User: The target is the PTS sugar transporter subunit IIA from Eubacteriales. How does the starting minibinder sit on it?

Target: METIDYLSVINQNAVRTGVSAADKEEAFRYIAQILYEDGTLTSVEDFIKDLNERESLGPTGIGEGVAIPHGKSRAVRRSCIAVVKLDHPVPWETADEKPVQVLILFAVNEADKSTYFLRLMSQVARKLAQDGVCAKLAGAHTKEELLSALS

Starting binder: SRERAREKRKALFRILLIVVLRAFKESAKEDDEEENEEGIKILRDFYGEYREKFGPDDDESFRKVEELLQ

This is the structural model for those sequences.
């Protein structure tokens, strides 16, 4: 039986609202800097490079202002999920051609089994597909509201 | 409005499935057969939920996903 275990993988220090970023690169840098400062990343630049390599393979914007960027990287010491709501939507390749304001970012350690990451991503994706969840994320003003939308 | 909301949820679920499938395809290039079988099971469970809620899909871009997971 599958259980909801992605909540325990959410990096509590990387759940933020009110974040100022002009575009995808600035949003990635904000998140990478947080993860570097708490010891999750060994390198901001290496992680951003790996995120952008993944972005080049196809869109991570799922619509309704939400994106699920992810990067498998040697710079990640421990796999985790960051959840960030920006002050304003930014340009992003998305399924509905609308900009993105909420990022659910997967930082993936290379040593973890790929099926572990795939399971986490699948669980988050199935939660996002539930009625009203993306709307709750879009309306969130606090860390607690972001986490509540994902619970 | 309920019909439009349902179509929106269907489209969202489909996009999420495609994103997860891409992640699987990238990892499968380097994984052994046992890991690949586990990954297919994860996707099959995800697709099963989609099919339960929305039935089979006639979208050509999504048909290849169904063939892999059937």
């Amino acid at each position: 039986m599958e259980t909801i275990d992605y909540l325990s993988v959410i990096n509590q220090n990387a759940v933020r609202t009110g974040v100022s970023a002009a575009d995808k690169e600035e949003a990635f840098r904000y998140i990478a800097q947080i993860l570097y400062e708490d010891g999750t990343l060994t390198s901001v630049e290496d992680f951003i490079k790996d995120l952008n390599e993944r972005e080049s393979l196809g869109p991570t914007g799922i619509g309704e202002g939400v994106a699920i960027p992810h990067g498998k990287s040697r710079a990640v010491r421990r796999s985790c999920i960051a959840v960030v709501k920006l002050d304003h939507p930014v340009p992003w390749e998305t399924a509905d051609e609308k900009p993105v304001q909420v990022l659910i970012l997967f930082a993936v350690n290379e040593a973890d089994k790929s099926t572990y990451f795939l399971r986490l991503m699948s669980q988050v994706a199935r939660k996002l597909a539930q009625d009203g969840v993306c709307a709750k994320l879009a309306g969130a003003h606090t860390k607690e509201e972001l986490l509540s939308a994902l619970s | 409005s309920r019909e439009r909301a349902r179509e929106k949820r269907k489209a969202l679920f489909r996009i999420l499935l495609i994103v997860v499938l891409r992640a699987f395809k990238e990892s499968a290039k380097e994984d052994d057969e046992e890991e690949n079988e586990e990954g297919i099971k994860i996707l099959r469970d995800f697709y099963g939920e989609y099919r339960e809620k929305f039935g089979p899909d006639d979208d050509e871009s999504f048909r290849k996903v169904e063939e892999l997971l059937q």

Expert: The binder's first helix lies across a largely nonpolar target surface including Ile62, Ile68, Leu118, Met121 and Ala129. Its second helix runs along the target's Thr115 to Arg126, forming salt bridges with two arginines. All structures and binding changes here are computed predictions, not measurements.

User: What do A23L and E38D do? Binder Ala23 grazes target Phe117, Leu118 and Met121, while Glu38 hydrogen-bonds to target Thr115 and pairs with Arg119.

Expert: This mutant is predicted to bind more weakly. Leu23 packs against all three neighbors, but the shorter Asp38 loses both polar links, which may outweigh the added packing.

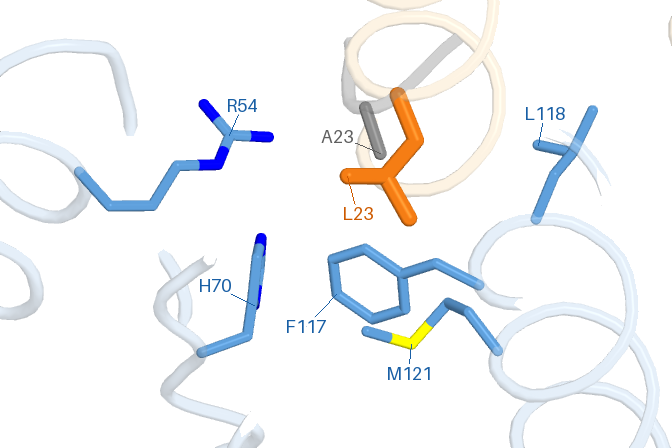
A23L in the binder (old side chain gray, new orange) near target Phe117, Leu118 and Met121 (blue). These views use one predicted model apiece and draw its polar contacts as dashes; a bond that most other predictions lack is treated as absent in the text.

User: And F13I with E26L? Phe13 rests on target Ala129, and Glu26 on target Leu57.

Expert: The pair is predicted to destabilize the complex. Both contacts persist and Leu26 adds target Arg54, but binder Asp31 and Glu38 lose hydrogen bonds, possibly offsetting that gain.

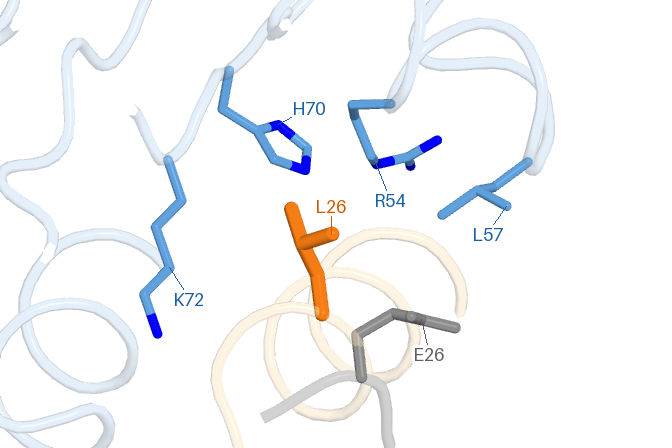
E26L beside target Arg54 and Leu57.

User: What about R9N, L16N and E38L? Arg9 pairs with target Asp131, Leu16 sits among target Ile62, Ala125, Leu128 and Ala129, and Glu38 holds Thr115 and Arg119.

Expert: Weaker binding is predicted. Asn9 hydrogen-bonds to Asp131, but Asn16 loses Leu128 and Ala129, and Leu38 cannot form a salt bridge. A polar amide probably suits the greasy patch poorly.

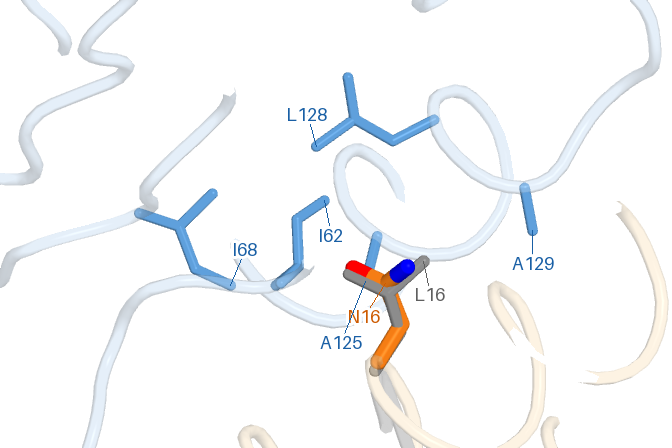
L16N with target Ile62, Ala125, Leu128 and Ala129.

User: How about F24Y and E35Q? Phe24 packs against target Leu118, and Glu35 skims target Lys113, Ser114 and Thr115.

Expert: They are predicted to destabilize the complex severely. Tyr24 keeps Leu118, and Gln35 hydrogen-bonds to Ser114 while binder Asp31 stops doing so. These contacts don't explain so large a drop.

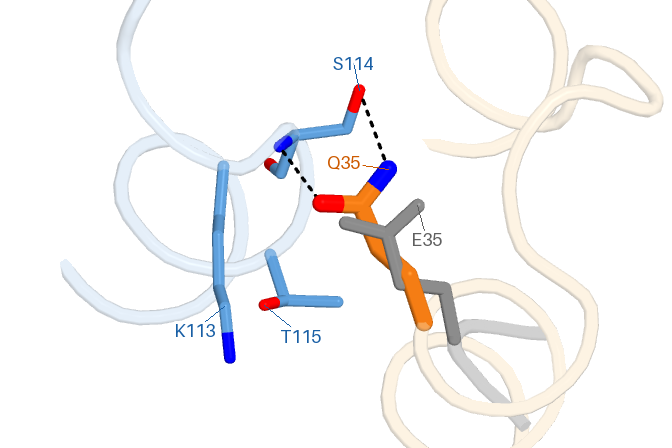
E35Q near target Lys113, Ser114 and Thr115.

User: And R9K, F13W and V19F? The original residues touch target Asp131, Ala129 and Ile68, respectively.

Expert: This mutant is predicted to bind more tightly and becomes the working design. Lys9 keeps the salt bridge, Trp13 adds a hydrogen bond to Ala129's backbone, and Phe19 reaches target Thr60, Ile62, Ile68, His70 and Met121. The ring plausibly fills space valine leaves empty, though credit can't be separated.

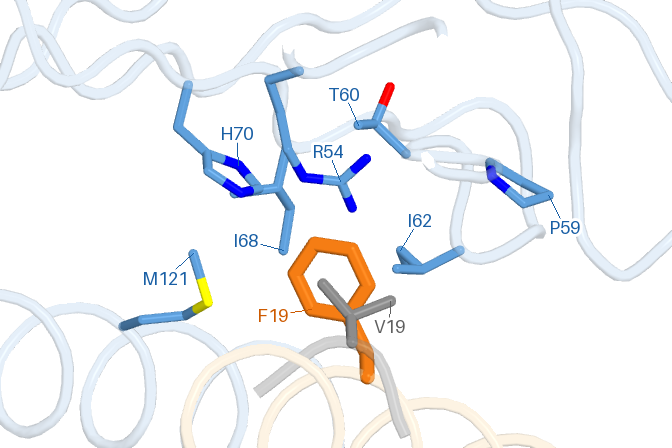
V19F among target Thr60, Ile62, Ile68, His70 and Met121.

User: What of A23I, F24N and D31L? Ala23 grazes target Leu118 and Met121, Phe24 leans on Leu118, and Asp31 hydrogen-bonds to target Ser114.

Expert: The model predicts weaker binding than for the working design. Ile23 gains packing, but Asn24 offers Leu118 less nonpolar surface and Leu31 cannot keep the hydrogen bond. Either loss could contribute.

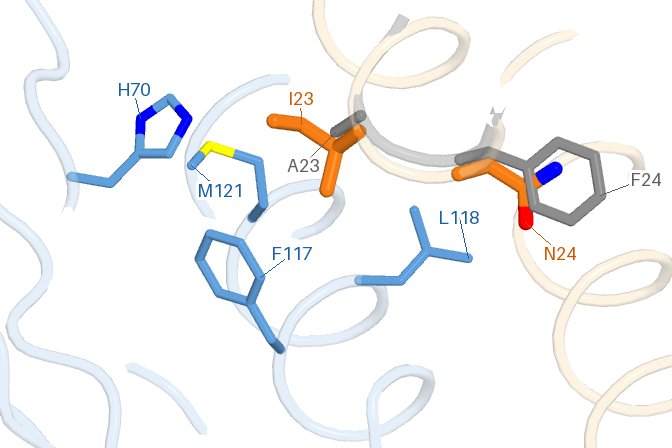
A23I and F24N near target Phe117, Leu118 and Met121.

User: And L12I with F46Y? Leu12 contacts target Glu64, and Phe46 covers target Ala125 and Arg126.

Expert: Much weaker binding is predicted. The pose shifts: Tyr46 hydrogen-bonds to target Ser122, Ile12 moves onto the patch around Ala125, and binder Trp13 loses its hydrogen bond. The new contacts seem to come at the expense of the established fit.

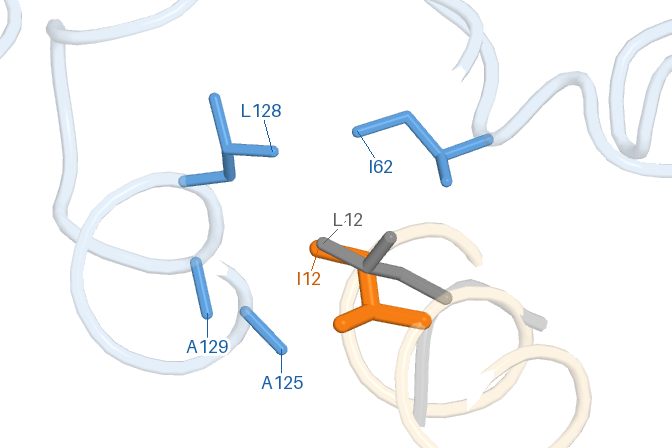
L12I near target Ile62, Ala125, Leu128 and Ala129, with the old binder overlaid on the new pose.

User: What happens with F19W and F24D? Phe19 occupies the pocket around target Ile68, and Phe24 meets target Leu118.

Expert: These substitutions are predicted to destabilize the complex. The binder shifts, and Trp19 trades target Thr60 and Ile62 for Phe106 and Ala125. The indole may be too bulky, and Asp24 puts a charge against leucine.

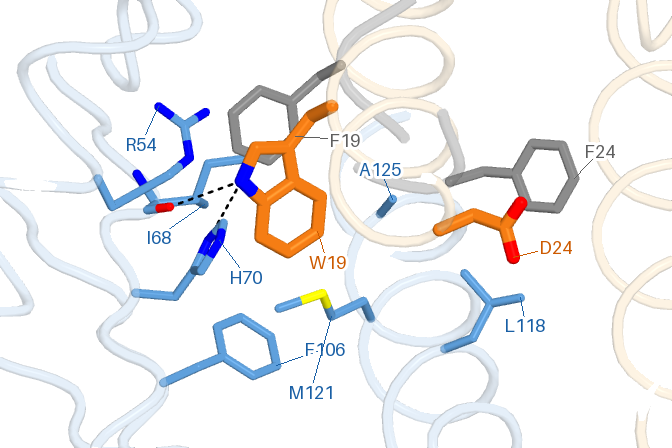
F19W and F24D with target Ile68, His70, Phe106 and Leu118.

User: How about K9N and F62M? Lys9 pairs with target Asp131, while the binder's Phe62 has no lasting target contact.

Expert: Together they are predicted to stabilize the complex, so both enter the working design. Asn9 hydrogen-bonds to Asp131 and target Ala129's backbone, perhaps fitting better than a flexible lysine. Met62, in the third helix, stays off the interface but could help indirectly.

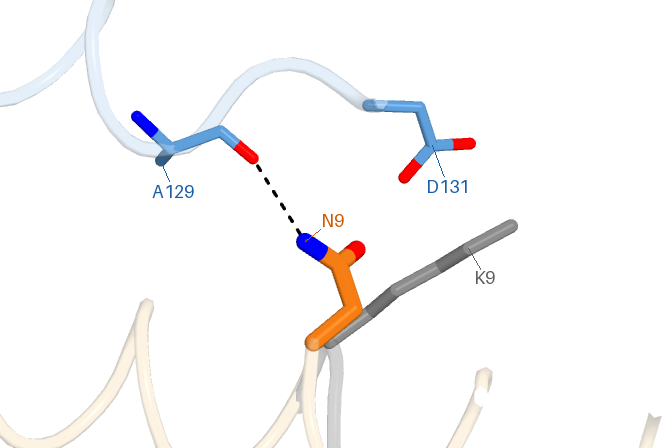
K9N beside target Ala129 and Asp131.

User: And F19Y with E35R? Phe19 fills its pocket, and Glu35 skims target Lys113 through Thr115.

Expert: The mutant is predicted to bind more weakly. Tyr19 keeps its packing and hydrogen-bonds to target His70 and Ile68's backbone, while Arg35 replaces binder Asp31 as Ser114's partner. Burying a hydroxyl, or bringing positive charge near Lys113, may cost more than these bonds return.

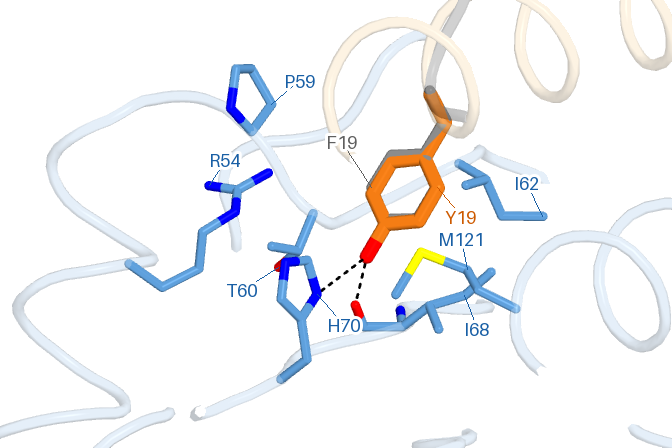
F19Y with target Ile62, Ile68 and His70.

User: What about L16E, F19L and F46H? Leu16 and Phe19 flank target Ile62, and Leu16 and Phe46 share target Ala125.

Expert: Predicted binding weakens sharply. Glu16 retains only Ala125, Leu19 only target Ile68, and His46 leaves Ala125 to hydrogen-bond with target Ser122. Stripping so much nonpolar contact is the likely cause.

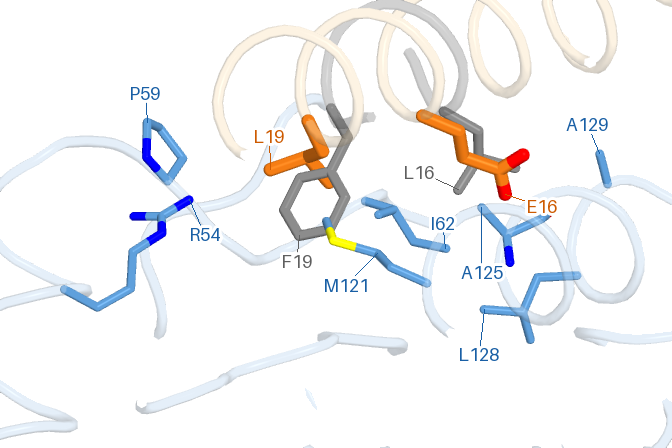
F19L and L16E near target Ile62, Met121 and Ala125.

User: And F24K, E26L and G39I? Phe24 packs against target Leu118, Glu26 brushes target Leu57, and Gly39 lies lightly against target Thr115 and Leu118.

Expert: A large destabilization is predicted. Lys24 nearly loses Leu118, Leu26 meets target Arg54, and Ile39 presses on Thr115 and Leu118. Losing the ring may hurt, and isoleucine may crowd the space glycine leaves.

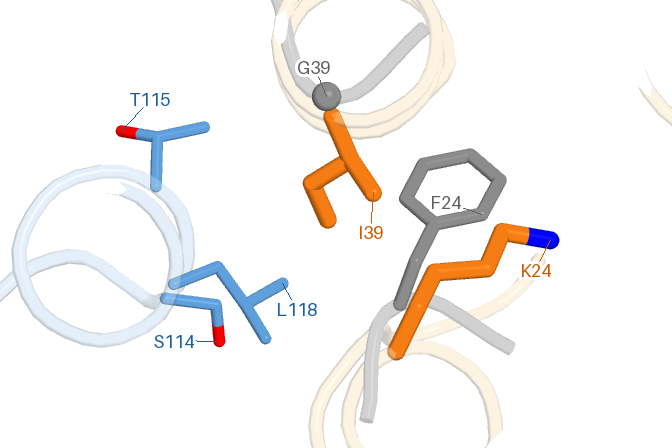
G39I and F24K near target Thr115 and Leu118.

User: What do L16A, E38G and E49D do? Leu16 covers the patch around target Ala125, Glu38 holds target Thr115 and Arg119, and Glu49 pairs with target Arg126.

Expert: They are predicted to weaken binding. Asp49 preserves its salt bridge, so likelier causes are Ala16, which reaches only Ala125, and Gly38, which loses both polar links.

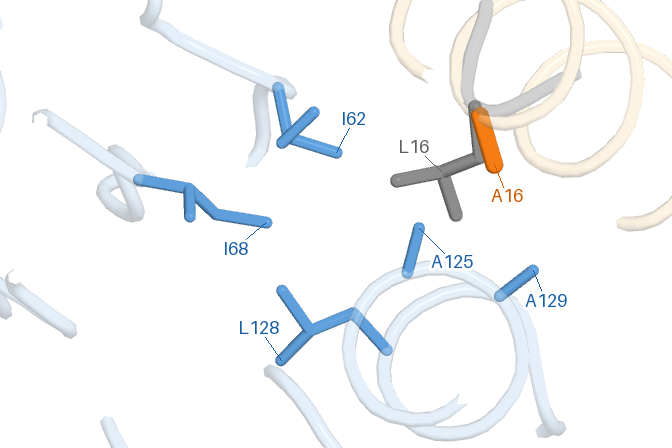
L16A with target Ile62, Ala125, Leu128 and Ala129.

User: How about N9D, I15A and D45N? Asn9 bonds to target Ala129 and Asp131, Ile15 touches target Ile62 and Ala95, and Asp45 grazes target Arg126.

Expert: Predicted binding is essentially unchanged, and the working design stays. Asp9 faces Asp131's like charge, Ala15 loses Ala95, and Asn45 remains peripheral. A new salt bridge from binder Glu26 to target Arg54 may compensate.

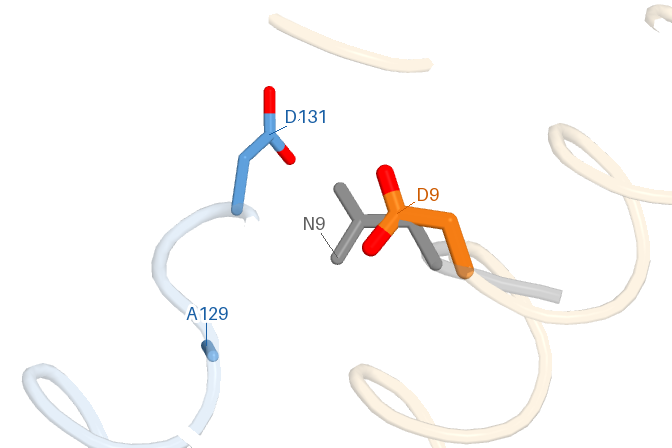
N9D beside target Ala129 and Asp131.

User: And E35L with F46D? Glu35 skims target Lys113 through Thr115, and Phe46 covers target Ala125 and Arg126.

Expert: This pair is predicted to bind far more weakly. Leu35 packs against Ser114 and Thr115, and Asp46 bonds to target Ser122 and pairs with Arg126. Those polar links probably cannot replace the ring's packing, and binder Asn9 and Trp13 each lose a hydrogen bond.

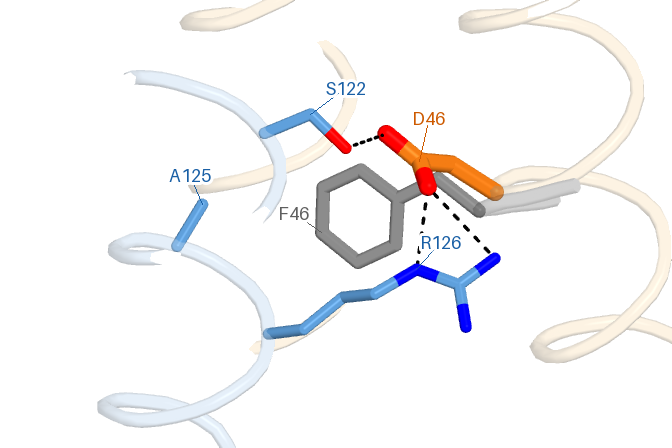
F46D with target Ser122, Ala125 and Arg126.

User: What of F24L, E26M and I42S? Phe24 and Ile42 share target Leu118, Ile42 also meets target Arg119, and Glu26 brushes target Leu57.

Expert: The complex is predicted to be less stable. Leu24 keeps Leu118 and Met26 packs against target Arg54 and Leu57, but Ser42 makes only glancing contacts, likely leaving a gap.

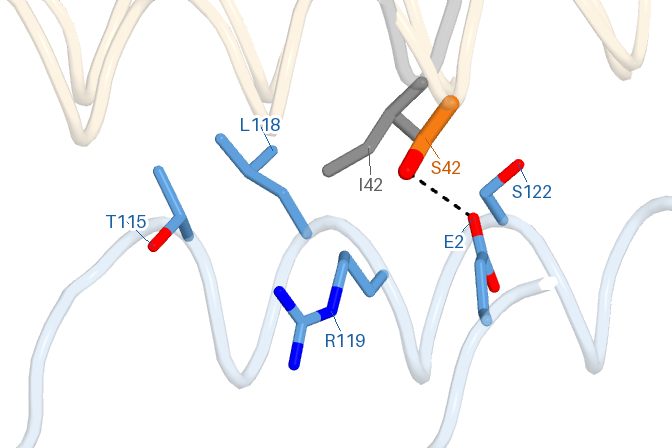
I42S near target Leu118, Arg119 and Ser122.

User: And N9Q, F46Y and E49A? Asn9 bonds to target Ala129 and Asp131, Phe46 covers target Ala125 and Arg126, and Glu49 pairs with Arg126.

Expert: Binding is predicted to weaken. Tyr46 keeps the same partners, but Gln9 loses the hydrogen bond to Asp131 and Ala49 gives up the salt bridge, which together may account for it.

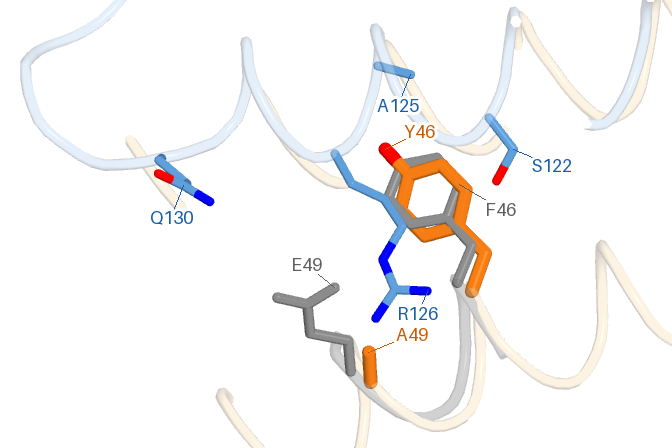
F46Y and E49A near target Ala125 and Arg126.

User: Which design comes out best overall?

Expert: The working design, carrying R9N, F13W, V19F and F62M relative to the start. It is predicted to bind more tightly than the starting binder, with a confidently modelled interface.

Final binder: SRERAREKNKALWRILLIFVLRAFKESAKEDDEEENEEGIKILRDFYGEYREKFGPDDDESMRKVEELLQ

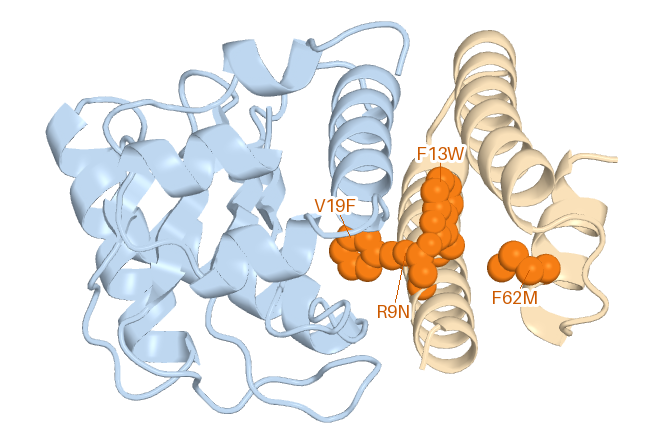
The final complex, with the target pale blue, the binder pale orange and changed side chains as orange spheres.

User: What does this target want from a binder?

Expert: The predictions favor a nonpolar center: binder Leu16 on the target's Ile62, Ala125, Leu128 and Ala129, and Phe19 in the pocket by Ile68, His70 and Met121. Binder Phe24 and Ile42 cover target Leu118, and Phe46 covers Ala125 and Arg126.

Around the edge, they favor binder Asn9 and Trp13 hydrogen-bonding to target Ala129's backbone, with Asn9 also reaching Asp131. Acidic side chains at binder positions 38 and 49 suit target Arg119 and Arg126, with glutamate's reach apparently needed at 38.

They disfavor small or polar replacements in the center, tryptophan, tyrosine or leucine at 19, and added bulk at 23 or 39. Mutants replacing Glu35 also fare worse despite gaining contacts. Since every mutant combines substitutions, these preferences are inferences from groups of changes.